Shaping a minibinder against a bacterial CGGC domain

The target is a bacterial CGGC domain-containing protein. The site is a mostly helical surface rich in arginine, and the binder is a helical miniprotein of 91 residues. Nothing here has been tested at the bench: the structures and every change in binding are model predictions.

Target sequence: MSGSGNTKAGDGKKETRLIGIVQCDIAKERCSGFACINSFDKRIDAFEGYGVGIMAVPFNCGGGAGRRVGRSAAHLARVAARKTDIKKEEIVIHLSSCIVTDNGHYPPCPHLDNILEILRRQGFRVRKGSYKSKTASKRREEGRYEDFDWNGEEF

Starting binder: GKLSFSELYDKLWKIVDKYDDEDDDELFDKMMDFFEYLFEIEEENPDLSELEALAIALAYFKEKNKGFSNKEFFEEFYKVVEEFIKALAAQ

The predicted pose of the binder on its target:
């Protein structure tokens, strides 16, 4: 079961079996969240590399300074553990593009660092990003927006 | 070394699991209430140390839960938080 790759199942972690997709409360005033789910369903954008059989659960950041993200992520883990055999280490919390980067409609969430810190303190695996807007991508190519690393796991 | 907040979180999670009724989120919600209060204190008072914020959050949590049933849960919960605060103060 060992190899030279970076993926190791034997250190107490599992491959990802469930993702939570946190969507911006303000963006949801006009956005259905469809693009985030569609990108996951197609395994494109920030979701490249995910295998089959992974459940995706979107939830709202709850506004404010992001405190509700911690409760929602914890509840996801609790219910997953009670209703399935999915463990916390098999869950990744994706912070959607509308939270983490320029997206053509809104700047990044001013509370991003607080959200990350709350999730880190709670011991969750976190990745940044979801749907990759063509307009925002063009602006990044033109140097109008900062570059964004779509493949990094934050923790 | 430096104490990890996630270790506190995990210890409290285990206490919830120990006393948890399989069809009831009450104790889970109490734990989340404690952390949300803590985080709110830290946001509103960025000059407070982690120790100070934890002490305030714990005092409020104890007051809010006076007279609630399941005393064993709260006694274990308080003890774990108090031990973490003491360890943090000793760093």
């Amino acid at each position: 079961m060992s190899g030279s790759g970076n993926t190791k199942a034997g250190d107490g972690k599992k491959e990802t079996r469930l993702i939570g997709i946190v969507q911006c409360d303000i963006a949801k005033e006009r956005c259905s969240g469809f693009a985030c789910i569609n990108s996951f369903d197609k395994r494109i954008d920030a979701f490249e590399g995910y295998g089959v059989g992974i459940m995706a659960v979107p939830f709202n950041c709850g506004g404010g300074a992001g405190r509700r993200v911690g409760r929602s992520a914890a509840h996801l883990a609790r219910v997953a553990a009670r209703k399935t055999d999915i463990k916390k280490e098999e869950i990744v919390i994706h912070l959607s593009s509308c939270i983490v980067t320029d997206n053509g409609h809104y700047p990044p969430c001013p509370h991003l660092d607080n959200i990350l810190e709350i999730l880190r303190r709670q011991g969750f695996r976190v990745r940044k990003g979801s749907y990759k807007s063509k307009t925002a991508s063009k602006r990044r190519e033109e140097g109008r927006y900062e570059d964004f690393d779509w493949n990094g796991e934050e923790f | 070394g430096k104490l990890s907040f996630s270790e506190l979180y995990d210890k409290l999670w285990k206490i919830v699991d120990k006393y948890d009724d399989e069809d009831d989120d009450e104790l889970f919600d109490k734990m989340m209430d404690f952390f949300e209060y803590l985080f709110e204190i830290e946001e509103e008072n960025p000059d407070l140390s982690e120790l100070e914020a934890l002490a305030i959050a714990l005092a409020y949590f104890k007051e809010k839960n006076k007279g609630f049933s399941n005393k064993e849960f709260f006694e274990e919960f308080y003890k774990v938080v108090e031990e973490f605060i003491k360890a943090l103060a000793a760093q």

The binder's first two helices lie across target residues R67, R71, A74, H75 and R78, and reach a neighbouring stretch bearing I118, R121 and Q122. Each step makes several swaps in the baseline, the best design so far. Swapped residues always belong to the binder, and the partners they touch belong to the target.

1. D21->Y + E22->K + F28->L + E36->R. The loop residues D21 and E22 only graze the target near R82, while F28 rests against A74, H75 and R78, and E36 forms a salt bridge with R71. Predicted affinity falls sharply. The model cannot place this variant reliably, so there are no new contacts to read. Trading acids for bases opposite so many arginines is a likely cause, though the loss of the ring at 28 may also count.

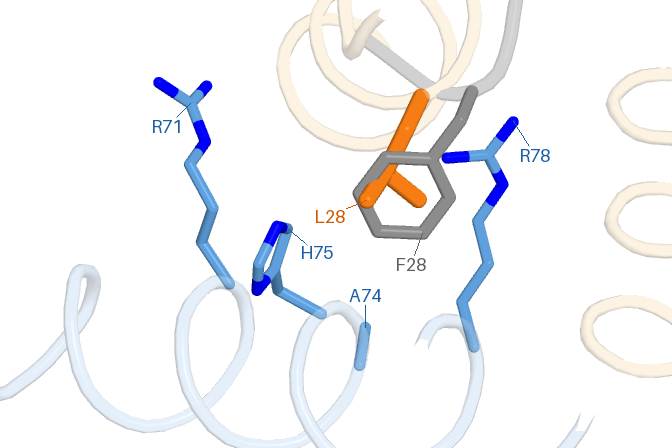
F28->L beside target R71, A74, H75 and R78, with the old side chain gray, the new one orange and the target's residues blue. The close-ups each come from a single predicted structure, whose polar contacts are dashed; the discussion ignores those that don't recur across predictions.

2. S6->T + E43->Y. S6 makes a backbone-to-backbone hydrogen bond with R121, and E43 pairs with R67 and hydrogen-bonds to N114. The modelled interaction gets stronger, and this becomes the baseline. T6 still bonds to the R121 backbone. Y43 lies against A65 and hydrogen-bonds to H111, while binder F39 loses touch with R67. The tyrosine may repay the lost salt bridge by covering new surface, but its share cannot be separated from the threonine's.

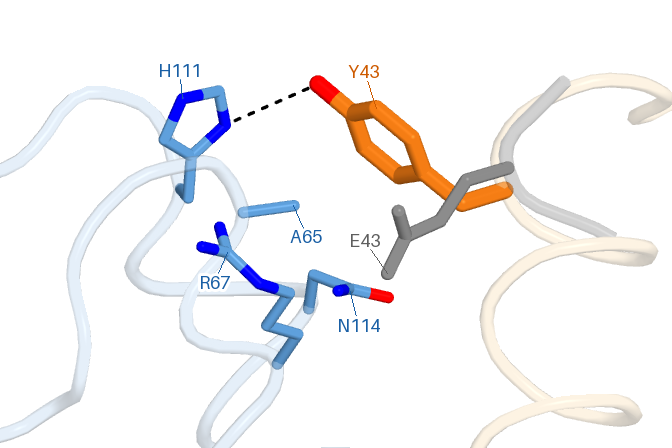
E43->Y with target A65, R67, H111 and N114.

3. T6->E + D24->E + Y43->N. T6 holds the R121 backbone, D24 makes a backbone hydrogen bond to R78, and Y43 reaches A65 and H111. The result is a large predicted loss. E24 keeps its bond, but E6 merely leans on G123, N43 hardly reaches N114, and binder E50 lets go of R121. Binder D17 and D25 pick up R78 and H75, respectively, without making up the difference. Losing the contacts at 6 and 43 probably matters most; extra negative charge alone is not enough.

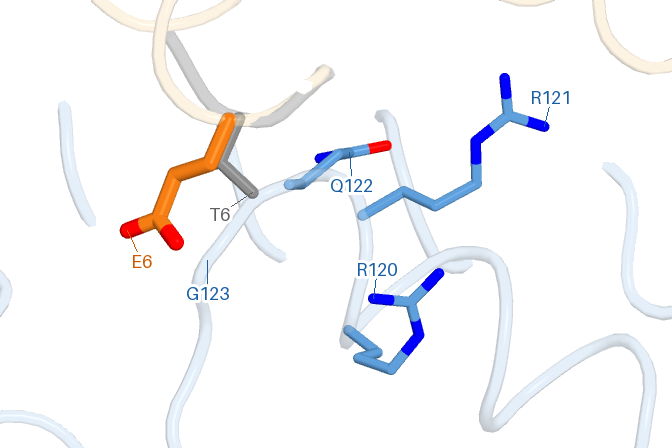
T6->E with target R120, R121, Q122 and G123.

4. Y9->F + K14->E + D25->E + E40->Q. Y9 sits against Q122 and hydrogen-bonds to it, D25 pairs with R78, and neither K14 nor E40 has a steady partner. Predicted affinity rises, and all four swaps carry forward. F9 stays against Q122 without the hydroxyl, E25 hydrogen-bonds to H75, and Q40 settles on R67. Elsewhere in the binder, D17 pairs with R78, D21 makes a backbone bond to R82, and F39 regains R67. E14 has no lasting contact, though its charge may suit this basic surface. The gain belongs to the set.

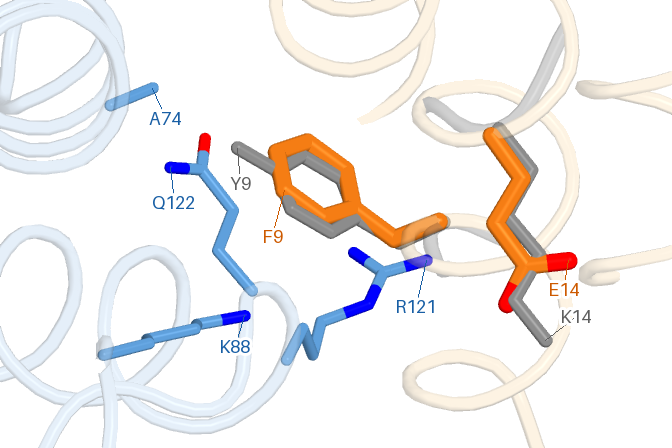
Y9->F + K14->E with target A74, K88, R121 and Q122.

5. W13->M + F39->Y + A87->D. W13 covers A74, A77 and R78, F39 lies against R67, I118 and R121, and A87 has no regular target contact. This variant is superior by the score and becomes the baseline. Y39 keeps R67 and I118 and now meets Q122, adding a hydrogen bond to it. M13 touches only R78, but binder F9 reaches A74, perhaps using room the tryptophan vacated, and Y43 closes against H111. D87 has no steady partner. The new hydroxyl and the repacking are both plausible contributors.

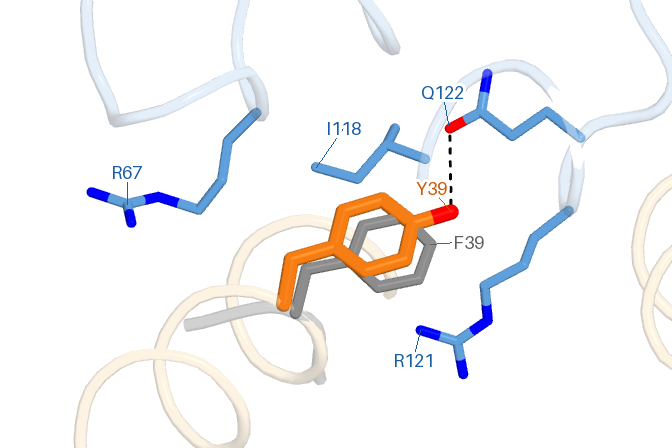
F39->Y with target R67, I118, R121 and Q122.

6. E42->Q + E50->G. Both glutamates form salt bridges with R121. The modelled interaction gets weaker. Q42 retains a hydrogen bond to R121, G50 has no partner, and several peripheral contacts slip, including binder M13 against R78. R121 is left without either countercharge, a likely cost, and glycine may also loosen the binder's third helix.

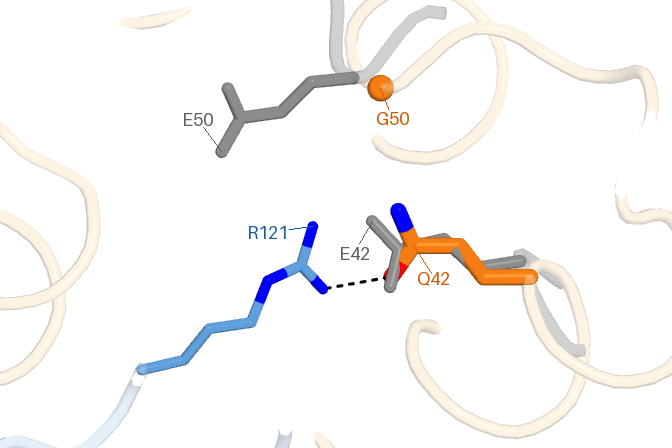
E42->Q + E50->G beside target R121.

7. D29->S + E36->L + Y39->F. D29 pairs with R71, E36 lies along R67 and R68 while bridging R68 and R71, and Y39 contacts R67, I118 and Q122. Predicted affinity drops steeply. S29 scarcely reaches R71, L36 touches R67 and R71 without any charge pairing, and F39 lies against I118 and R121 with no bond to Q122. Stripping acids from around R71 is the likeliest explanation, possibly compounded by the missing hydroxyl.

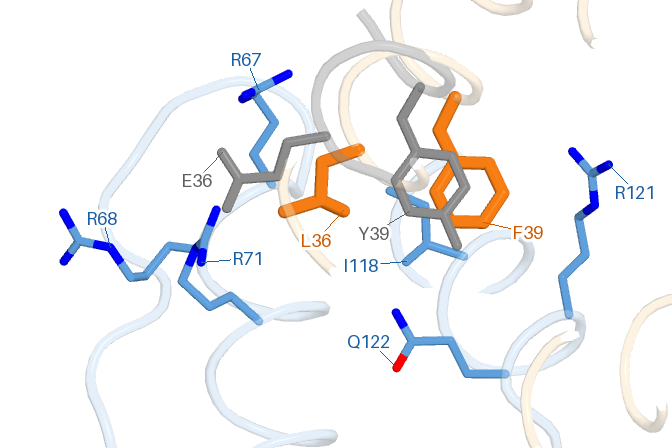
Y39->F + E36->L with target R67, R68, R71, I118, R121 and Q122.

8. E22->F + M32->F + E36->K + E42->D. E22 makes a backbone bond to R82, M32 fits against R71 and A74, E36 bridges R68 and R71, and E42 pairs with R121. The variant is far inferior by the score, and no trustworthy complex emerges. Lysine at 36 would face arginines, as the arginine did in step 1, and a rigid ring may not fit where methionine lay. Both explanations remain conjecture.

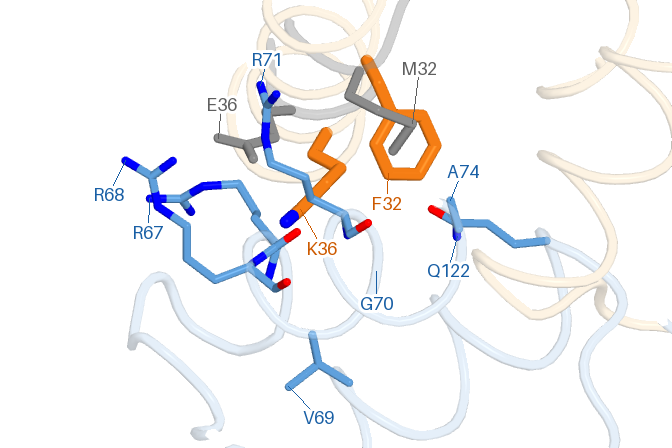
E36->K + M32->F laid onto the earlier design's pose, with target R67, R68, G70, R71, A74 and Q122.

9. D24->S + E50->L. D24 now only brushes R78, and E50 pairs with R121. Predicted affinity is essentially unchanged, so the baseline stays. S24 makes a backbone bond to R78, and L50 has little contact with R121. Both acids appear dispensable here, with E42 still in place. That points to E42->Q, the glycine, or the combined loss of charge as the trouble in step 6.

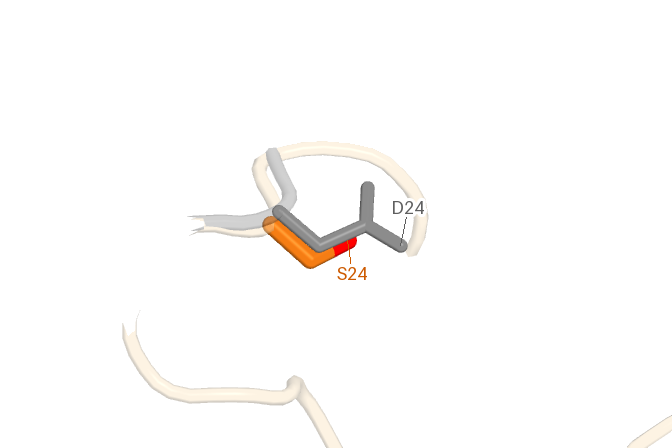
D24->S, with no target residue close enough to be drawn.

10. F28->V + E36->L. F28 spans A74, H75 and R78, and E36 bridges R68 and R71. The modelled interaction gets much weaker. V28 reaches only R78 and L36 only R67, and new hydrogen bonds from binder T6 and Q40 do not compensate. Valine is probably too small to cover the patch around A74, while leucine cannot balance the arginines' charge. Either could account for much of the loss.

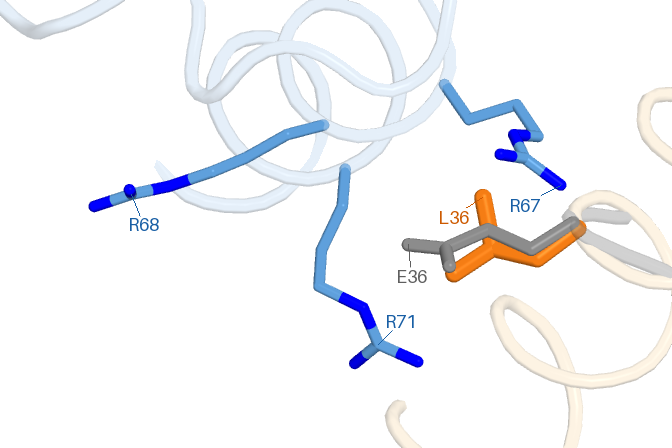
E36->L with target R67, R68 and R71.

11. F5->Q + D24->G + D33->Q. F5 rests on R121, D24 is marginal to R78, and D33 pairs with R71. This gives a predicted loss. Q5 still lies against R121 and G24 makes a backbone bond to R78, but Q33 nearly loses R71, and binder E50 no longer pairs with R121. Since position 24 tolerated serine, suspicion falls mainly on the missing acid at 33 and the missing ring at 5.

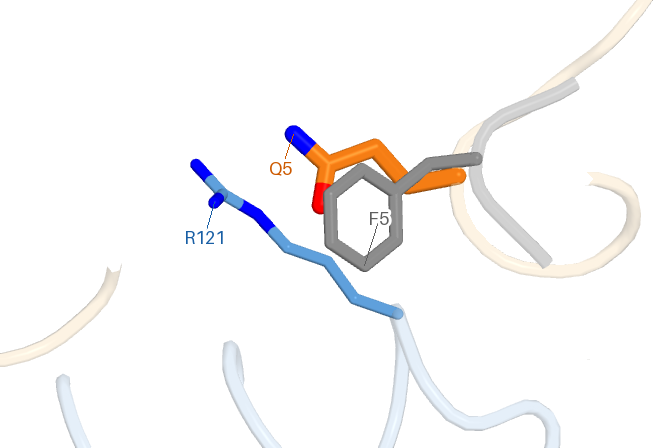
F5->Q beside target R121.

12. M13->I + D24->E + D29->Y + E36->Q. M13 touches R78, D24 grazes it, D29 pairs with R71, and E36 bridges R68 and R71. Predicted affinity falls. I13 has no steady contact, E24 makes the backbone bond to R78, Y29 lies against R71, and Q36 hydrogen-bonds to it. The drop is milder than in step 7, where the same acids were removed. Continued contact with R71 may soften the loss of charge, although the accompanying swaps differ too.

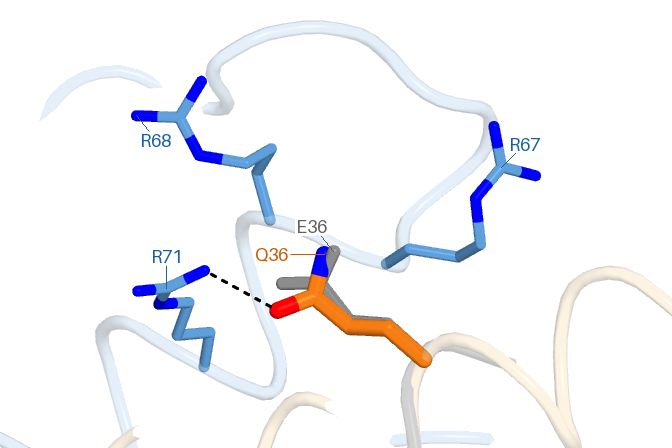
E36->Q with target R67, R68 and R71.

13. F5->Y + F28->Y + E42->D. F5 and E42 both engage R121, and F28 covers A74, H75 and R78. Conservative as the swaps look, the predicted loss is large. Y5 and D42 keep R121, and Y28 keeps its partners while adding hydrogen bonds to the backbone of R71 and H75. However, binder E36, Y39 and Q40 all lose their packing against R67. Accommodating the hydroxyl at 28 may shift the second helix, but the contacts do not fully explain so large a drop.

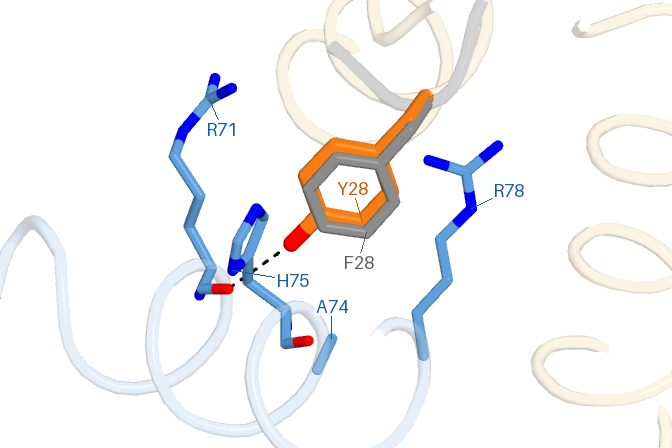
F28->Y with target R71, A74, H75 and R78.

14. F5->Y + D17->Q + M32->L + Y39->F. F5 lies on R121, D17 bridges R78 and R82, M32 meets R71 and A74, and Y39 hydrogen-bonds to Q122. Predicted affinity falls a long way, and the binder's placement becomes too uncertain to interpret. The swaps remove an acid and a bonding hydroxyl and put a branched side chain near A74, so several costs may add up. F5->Y, shared with step 13, is also suspect.

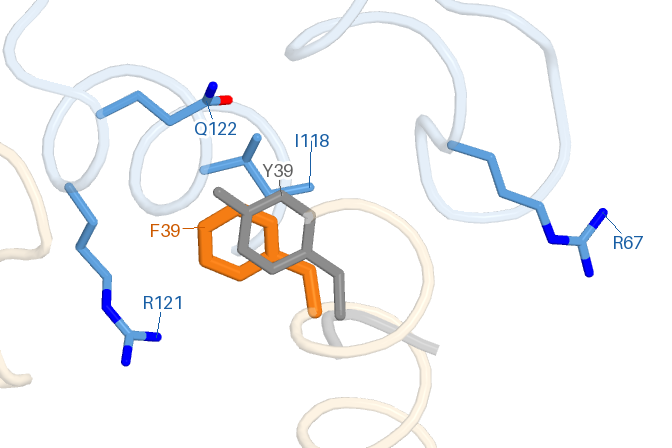
Y39->F with target R67, I118, R121 and Q122.

15. F9->I + D17->Y + D33->N + Q40->H. F9 touches A74 and Q122, D17 bridges R78 and R82, D33 pairs with R71, and Q40 lies against R67. The modelled interaction is far weaker. I9 keeps only Q122, Y17 leans on R82, N33 hydrogen-bonds to R71, and H40 stays on R67. Binder E25 gains a salt bridge with R78, but the loop's backbone bonds to R82 disappear. Neutral contacts seem to be poor substitutes for the acids, and the smaller residue at 9 may add to the cost.

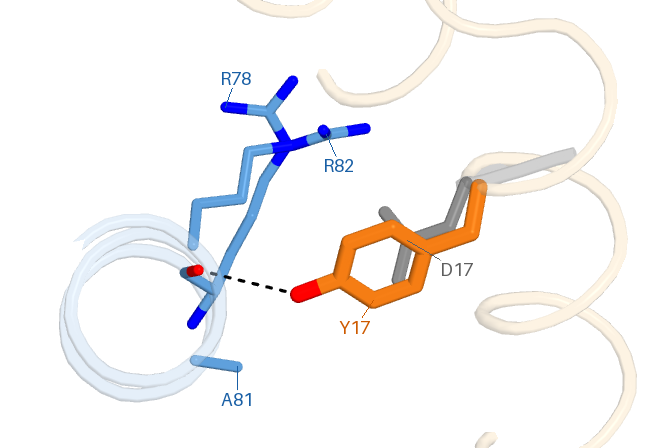
D17->Y with target R78, A81 and R82.

The best design is the one from step 5, carrying S6->T + Y9->F + W13->M + K14->E + D25->E + F39->Y + E40->Q + E43->Y + A87->D. Its predicted affinity is far above the starting binder's, and its interface is modelled with confidence.

Final binder: GKLSFTELFDKLMEIVDKYDDEDDEELFDKMMDFFEYLYQIEYENPDLSELEALAIALAYFKEKNKGFSNKEFFEEFYKVVEEFIKDLAAQ

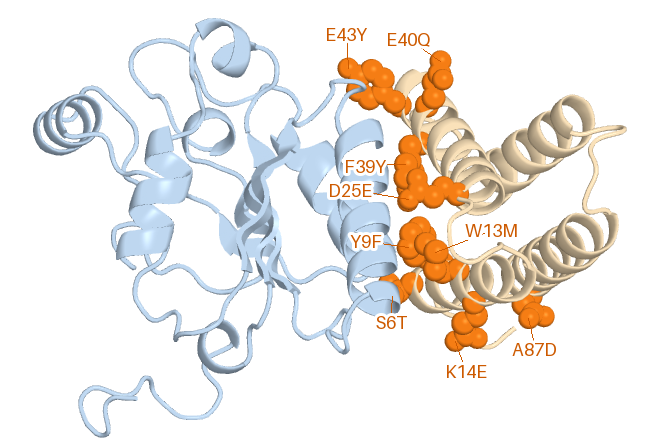
The whole final complex, with the target pale blue, the binder pale orange and side chains that differ from the start as orange spheres.

What this target wants, as far as the predictions go, is acids facing its arginines around a closely fitted nonpolar centre. They favor binder D29, D33 and E36 around target R71, with E36 also serving R68; D17 between R78 and R82; and E42 at R121. In the centre they favor binder F9, F28 and M32 against target A74, with M13 beside R78. Toward the other end they favor F5 and T6 at R121, Y39 bonding to Q122, and Y43 against A65 and H111. Binder positions 24 and 50 look more forgiving.

The predictions argue against a basic or nonpolar residue at 36, neutralizing the acids around R71 and R82, and either shrinking F28 or giving it a hydroxyl. No swap was tried alone, so these preferences are inferred from combinations, most firmly at 28 and 36, where every variant carrying a replacement brings a predicted loss.